Scientist: The target is a MaoC-like domain-containing protein from Alphaproteobacteria, possibly a single domain of it, and the binder is a nanobody, numbered sequentially along its chain.

Target: MQYSKMFFEDFKIGLVLKTESKKITKKEIISFAKNYDPQDFHIDEKKAKNGPFGTLVSSGFMTLGVSFTQFFETGVVKDTSMGAWGIDELRWTYPVYPDDELKSEVKVLEKKLSSKNPNKGTVRTLNTVTNQNNKVVMTWIANFLIKTKN

Starting nanobody: QVQLVESGGGLAKPGGSLRLSCVATGTILGIWSMGWYRQAPGKDRELVAEIFNTGLIIYADSVKGRFTISRDDAKNAVYLQMSDLKSEDTAVYYCNIMAWIREGPLRALQKYWGQGTRVTVSS

Computed backbone of the complex, before any changes:
């Protein structure tokens, strides 16, 4: 990772952070889906062939977890994150297949200091997830709570 | 195939103005966002401005108040009016769009980049 820890003040509007790629394995797809999205086309290759996607595909909820993990692994919110109050405009825009390589771009859209607690503020980010063929597989807007320097 | 063609770059003096244009051609089902990035020698590419199909516009802090982005959906075009130019604005400027295209029975949202247009601000 090429980034240092960032406080609220460090998140400039228009900043774009890029993540490392992650390969999405069949094993991960099935394991996640058995716990959190147990639809046949996420679990069972044979049934998925006759399903709406014609093959096994990842749960969109797994893709969301991967995208957040990729952001977290940049280190920019290490010890400065105070969680998040919501996600806006989540869209799954293209299927995710076994062995896809996903990466995220995190773009700062807006930020607002807490009026009641100056020790934190909201950093609103557009998160764009692309595969190895430059297809966007998901977009989502996060409302992260981030500590101020003081 | 979607292609982006930038124009309008060149040489300007500090305090001057330039207007960049980018036109997208090819089979496009719709454009989700259009924007401008720039890259100075030895530096990473950075966002300058972006305009979304929702009407949201963002500007990098370094250009806010000096640059204005606009789009013309009938022409699949995006423009960047650059005013009060400074030497630190010297860079290659790249048009970027996120556009819906047809891919077999699916549609896909895909990023496209122009080849870049050079802007040089010097006395």
């Amino acid at each position: 990772m090429q980034y240092s820890k960032m406080f609220f003040e460090d998140f400039k509007i228009g900043l774009v952070l890029k993540t490392e790629s992650k390969k999405i394995t069949k094993k991960e797809i099935i394991s996640f889906a058995k716990n959190y999205d147990p639809q046949d086309f996420h679990i069972d290759e044979k049934k998925a062939k006759n399903g709406p996607f014609g093959t096994l595909v990842s749960s969109g909820f797994m893709t969301l977890g991967v995208s957040f993990t990729q952001f977290f692994e940049t280190g920019v919110v290490k010890d400065t994150s105070m969680g998040a109050w919501g996600i806006d405009e989540l869209r799954w825009t293209y299927p995710v297949y076994p062995d896809d390589e996903l990466k995220s771009e995190v773009k700062v859209l807006e930020k607002k200091l807490s009026s009641k607690n100056p020790n934190k503020g909201t950093v609103r980010t557009l998160n764009t997830v692309t595969n190895q063929n430059n297809k966007v597989v998901m977009t989502w807007i996060a409302n992260f709570l981030i500590k101020t320097k003081n | 195939q979607v292609q982006l063609v930038e124009s309008g770059g060149g040489l300007a003096k500090p305090g001057g103005s330039l207007r960049l244009s980018c036109v997208a051609t090819g089979t496009i089902l719709g454009i989700w966002s259009m924007g401008w990035y720039r890259q100075a020698p030895g530096k990473d590419r950075e966002l300058v401005a972006e305009i979304f199909n929702t009407g949201l516009i963002i500007y990098a802090d370094s250009v806010k108040g000096r640059f204005t982005i606009s789009r013309d959906d009938a022409k699949n075009a995006v423009y960047l009016q650059m005013s009060d130019l400074k030497s630190e604005d010297t860079a290659v400027y790249y048009c970027n769009i996120m556009a819906w295209i047809r891919e077999g029975p699916l549609r896909a949202l895909q990023k496209y980049w122009g080849q870049g247009t050079r802007v040089t601000v010097s006395s």

What is the site like?

Colleague: It spans strands bearing Glu105, Lys107, Leu109 and Leu126, and loops bearing Tyr94, Lys135 and Val136, so it mixes charges with hydrophobic patches. All structures and binding outcomes here are computed estimates, not measurements.

Scientist: Each trial builds on the best design so far, the template. What does changing binder Ala108 to Arg, in CDR3, do?

Colleague: Computed binding stays about level. Arginine rests against target Tyr94 and Lys135 as alanine does, but brings a positive charge near that lysine. The binder loses hydrogen bonds to target Val136 and Lys135, while its Trp32 gains contact with target Thr139, perhaps compensating. The template stays.

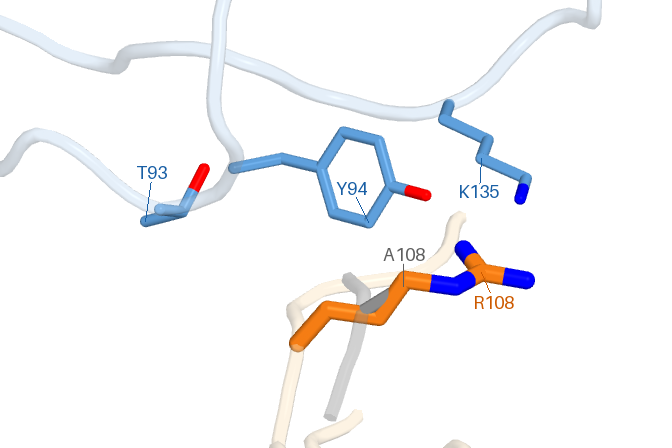
Ala108 to Arg beside target Thr93, Tyr94 and Lys135, with the old side chain gray, the new one orange and target residues blue. In every panel, a dashed line is a polar contact in that particular model; the discussion ignores those that don't recur across predictions.

Scientist: And binder Ala108 to Met with Gln110 to Thr?

Colleague: The modelled interaction gets much weaker, with no reliable placement on the target. Methionine adds bulk, and the shorter threonine may miss the hydrogen bond Gln110 makes to target Lys135. Since arginine fits at 108, size alone seems a poor explanation.

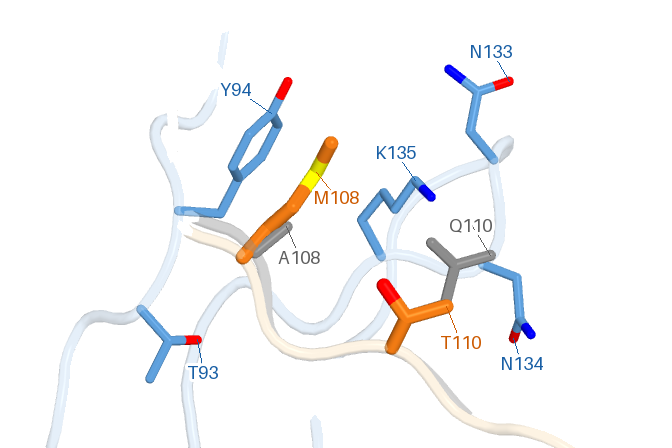
Ala108 to Met and Gln110 to Thr, with target Thr93, Tyr94, Asn133, Asn134 and Lys135.

Scientist: What about Leu106 to Pro with Arg107 to Gly, also in CDR3?

Colleague: The prediction hardly moves, so the template stands. Proline gives up leucine's contact with target Pro95, and position 107 is marginal either way. Binder Glu103 loses its salt bridge to target Lys135, but new contacts with target Ile13, Tyr94 and Glu110 may offset this and other losses.

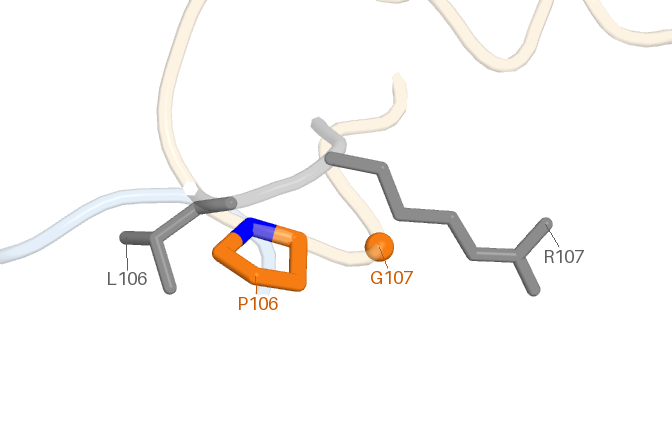
Leu106 to Pro and Arg107 to Gly, with the old binder overlaid on the new pose.

Scientist: In CDR2, how does Glu50 to Pro with Phe52 to Tyr fare?

Colleague: It comes out far behind in the prediction, and its pose is uncertain. Proline cannot replace glutamate's salt bridge to target Lys107 and may distort the strand. Tyrosine adds a hydroxyl to a ring that lies against hydrophobic target Leu126. Either could be responsible.

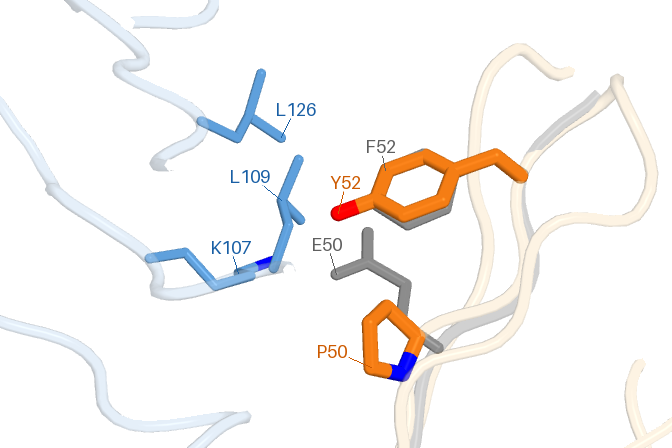
Glu50 to Pro and Phe52 to Tyr, overlaid on the template's pose near target Lys107, Leu109 and Leu126.

Scientist: Suppose binder Leu106 changes to Ser on its own.

Colleague: Computed binding goes up, and this becomes the template. Leucine leans on target Pro95, whereas serine has no lasting partner, so the contacts don't explain the gain. A small polar residue may simply suit this part of the loop.

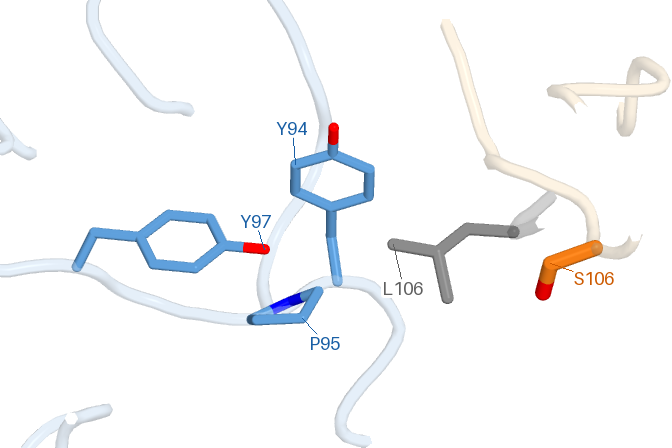
Leu106 to Ser, with target Tyr94, Pro95 and Tyr97.

Scientist: What happens with binder Tyr59 to Met and Leu109 to Trp?

Colleague: That design is much less likely to bind, by the model, and no clear pose emerges. Tyr59, in CDR2, only grazes target Ile13. The binder's Leu109, in CDR3, nestles against target Thr93 and Val136 and forms a backbone hydrogen bond with that valine. Tryptophan might disrupt this fit.

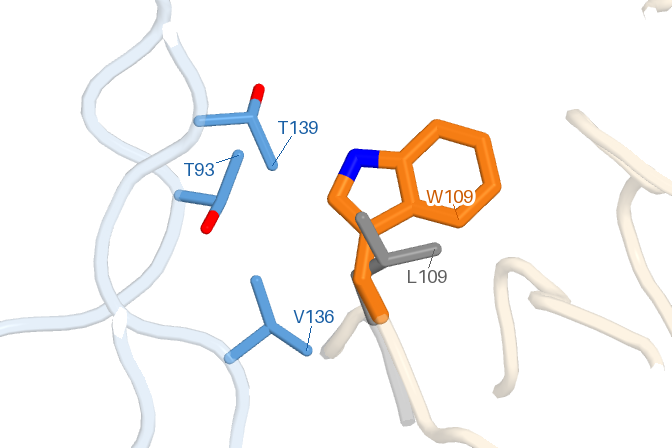
Binder Leu109 to Trp, with target Thr93, Val136 and Thr139.

Scientist: And binder Ala108 to Trp with Leu109 to Ile?

Colleague: The pair is predicted to be very harmful, leaving the binding geometry unresolved. A large ring could crowd target Tyr94 and Lys135. Isoleucine is leucine's size but branches closer to the backbone, which could disturb the pairing with target Val136.

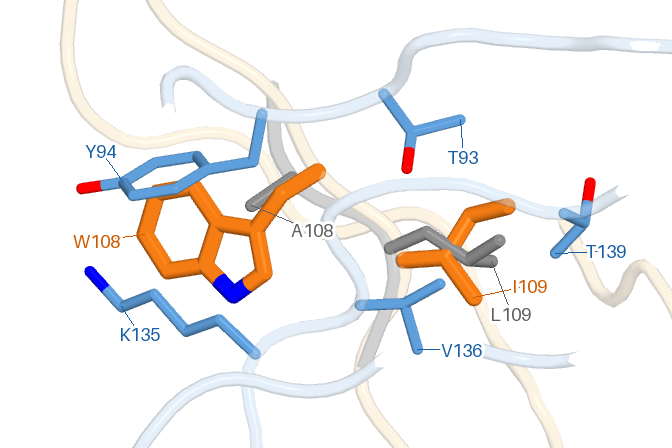
Binder Ala108 to Trp and Leu109 to Ile, with target Thr93, Tyr94, Lys135, Val136 and Thr139.

Scientist: How about just Glu103 to Val, in CDR3?

Colleague: Computed binding goes down sharply, and the model finds no convincing pose. Glutamate lies against target Tyr94, hydrogen-bonds to it and forms a salt bridge with target Lys135. Valine's side chain can make neither polar interaction, which probably explains the drop.

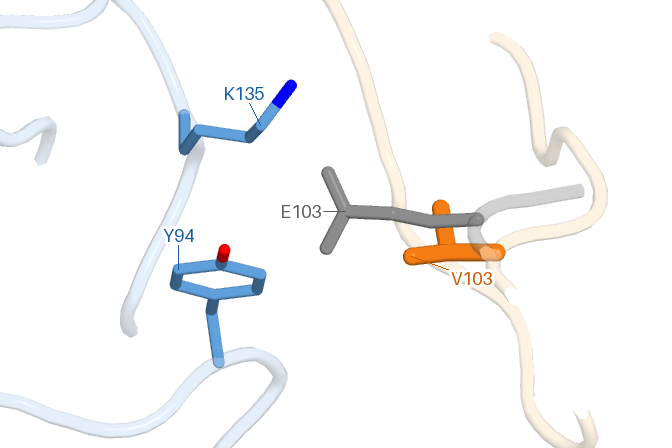
Glu103 to Val, overlaid on the template's pose beside target Tyr94 and Lys135.

Scientist: What of binder Tyr59 to Trp with Leu109 to Val?

Colleague: The modelled interaction gets far weaker, with no dependable pose. The shorter valine may fill the space by target Thr93 and Val136 less well than leucine, though the larger ring near target Ile13 could also matter.

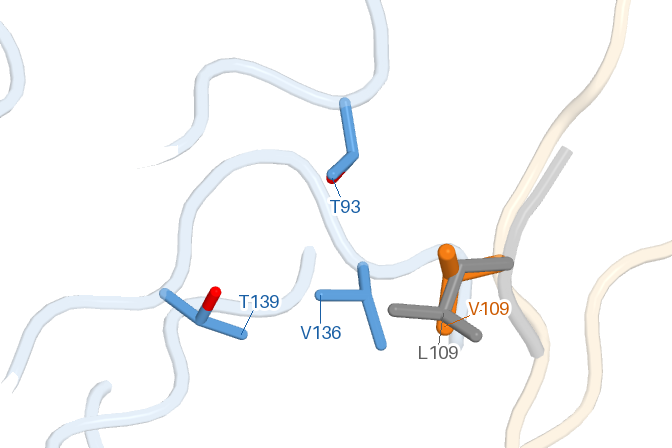
Binder Leu109 to Val, with target Thr93, Val136 and Thr139.

Scientist: Take Trp32 to Leu, in CDR1, with Glu103 to Leu.

Colleague: It falls well behind in the prediction and cannot be placed with confidence. Tryptophan's broad face against target Leu126 is gone, as is the acid serving target Tyr94 and Lys135. Given the valine result, the change at 103 might be enough by itself.

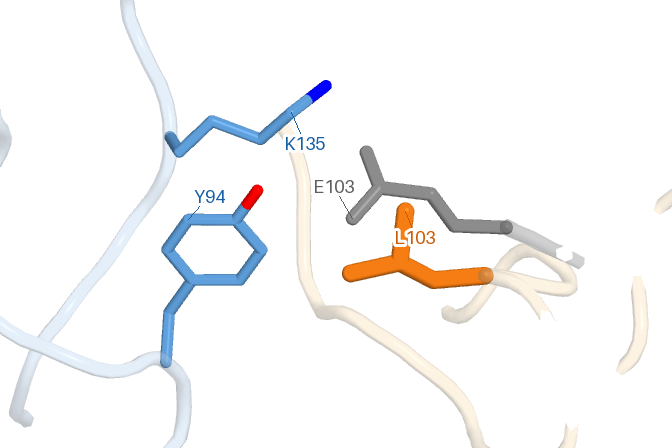
Glu103 to Leu, overlaid on the template's pose near target Tyr94 and Lys135.

Scientist: What do Leu56 to Phe and Tyr59 to Gln do in CDR2?

Colleague: Together they are predicted to be harmless, but no real help, so neither is kept. Phenylalanine retains leucine's contact with target Leu109 and reaches target Glu110, while binder Phe52 loses touch with that Leu109. Glutamine, like tyrosine, merely brushes target Ile13.

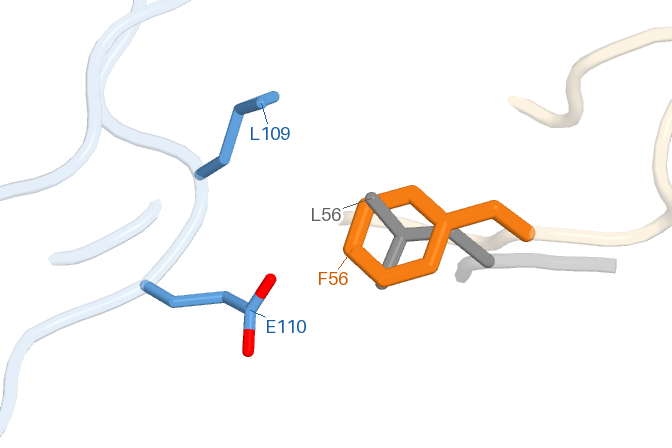
Leu56 to Phe, with target Leu109 and Glu110.

Scientist: And binder Leu56 to Phe with Glu103 to Asp?

Colleague: The modelled interaction gets stronger, and both changes enter the template. Phenylalanine again covers target Leu109 and Glu110. Aspartate stops packing against target Tyr94 but keeps the hydrogen bond to it and the salt bridge to target Lys135, although binder Gln110 loses its bond to that lysine. The previous trial suggests the shorter acid contributes, but it is never tested alone.

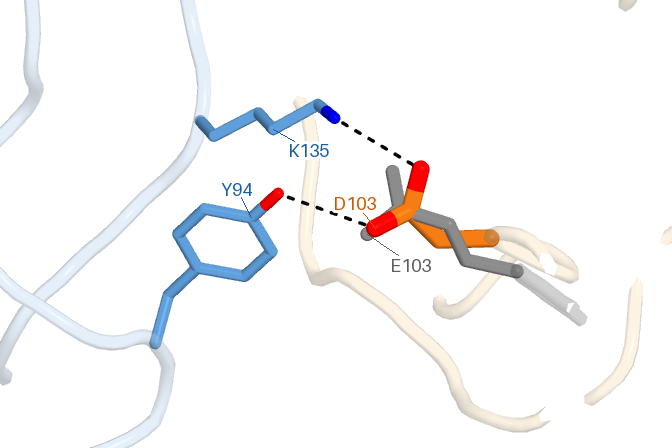
Glu103 to Asp, with target Tyr94 and Lys135.

Scientist: What about binder Glu50 to Ile with Lys111 to Arg?

Colleague: Computed binding goes down steeply, with no trustworthy pose. Lys111, in CDR3, forms a salt bridge with target Glu105 and a backbone hydrogen bond to target Asn134, which arginine could in principle preserve. Isoleucine cannot balance the charge of target Lys107, making it the likelier cause.

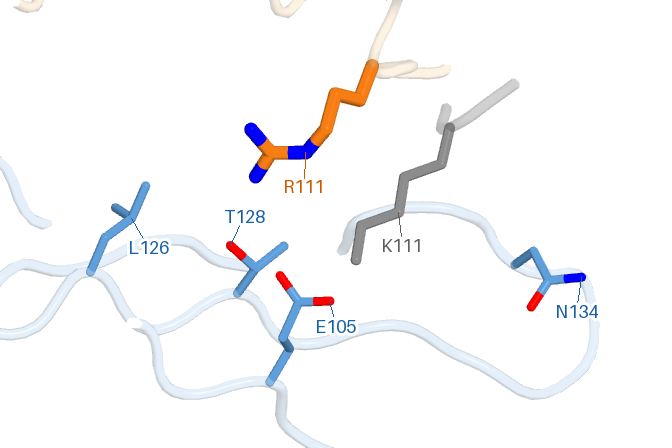
Lys111 to Arg, with target Glu105, Leu126, Thr128 and Asn134.

Scientist: How does binder Trp32 to Tyr with Ala99 to Val turn out?

Colleague: It comes out ahead in the prediction and becomes the template. Where tryptophan presses on target Leu126, tyrosine only skims Leu126 and Thr139. Neither residue at 99, in CDR3, consistently touches the target. The contacts don't account for the gain, and neither change can take sole credit.

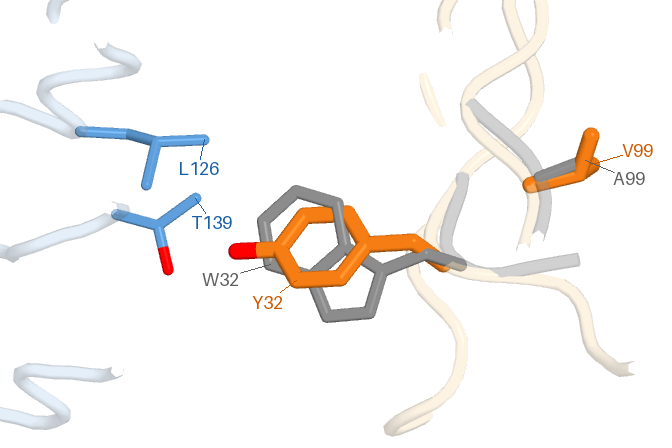
Trp32 to Tyr and Ala99 to Val, with target Leu126 and Thr139.

Scientist: And binder Leu109 to Val with Gln110 to Tyr?

Colleague: By the model, it is far less likely to bind, and its position is uncertain. Glutamine by now only grazes target Asn133, Asn134 and Lys135, though tyrosine might crowd them. Valine may again be a poor substitute for leucine against target Val136.

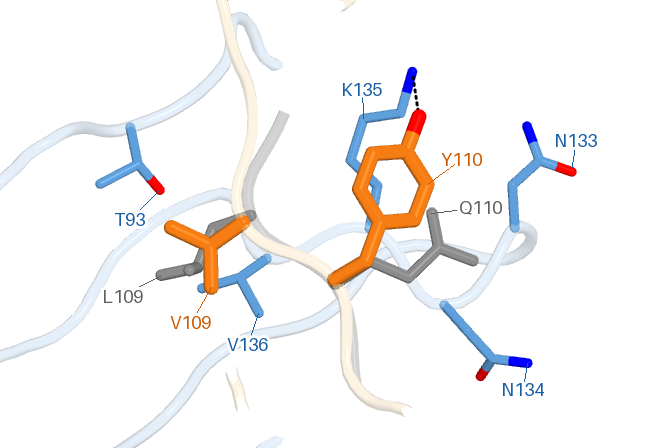
Binder Leu109 to Val and Gln110 to Tyr, with target Thr93, Asn133, Asn134, Lys135 and Val136.

Scientist: Which design is best overall?

Colleague: The one carrying Trp32 to Tyr, Leu56 to Phe, Ala99 to Val, Glu103 to Asp and Leu106 to Ser. It comes out far ahead of the start in the prediction, with moderate confidence in its interface.

Its sequence: QVQLVESGGGLAKPGGSLRLSCVATGTILGIYSMGWYRQAPGKDRELVAEIFNTGFIIYADSVKGRFTISRDDAKNAVYLQMSDLKSEDTAVYYCNIMVWIRDGPSRALQKYWGQGTRVTVSS

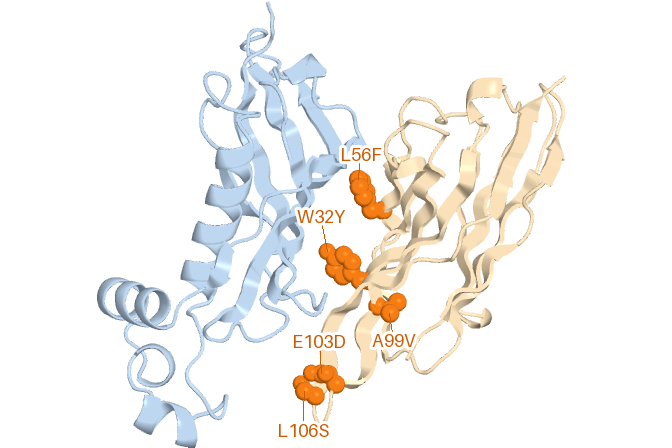
The whole final complex, with the target pale blue, the binder pale orange and side chains that differ from the start as orange spheres.

Scientist: So what does this target want from a binder?

Colleague: The predictions favor matched charges: binder Asp103 facing target Lys135 and Tyr94, Glu50 facing target Lys107 with support from framework Tyr37, and Lys111 facing target Glu105. Of these, only 103 is tested alone.

They also favor hydrophobic cover, with binder Phe52, Phe56 and Ile58 around target Leu109, Phe52 also on target Leu126, Trp100 on target Thr93, and Ala108 against target Tyr94. The binder's Leu109 belongs against target Val136, backbone to backbone, and serine suits position 106 despite having no steady partner.

They argue against hydrophobic replacements for the acids at 103 and 50, and against tryptophan, isoleucine or valine at binder 109, although the changes at 50 and 109 always come paired with another.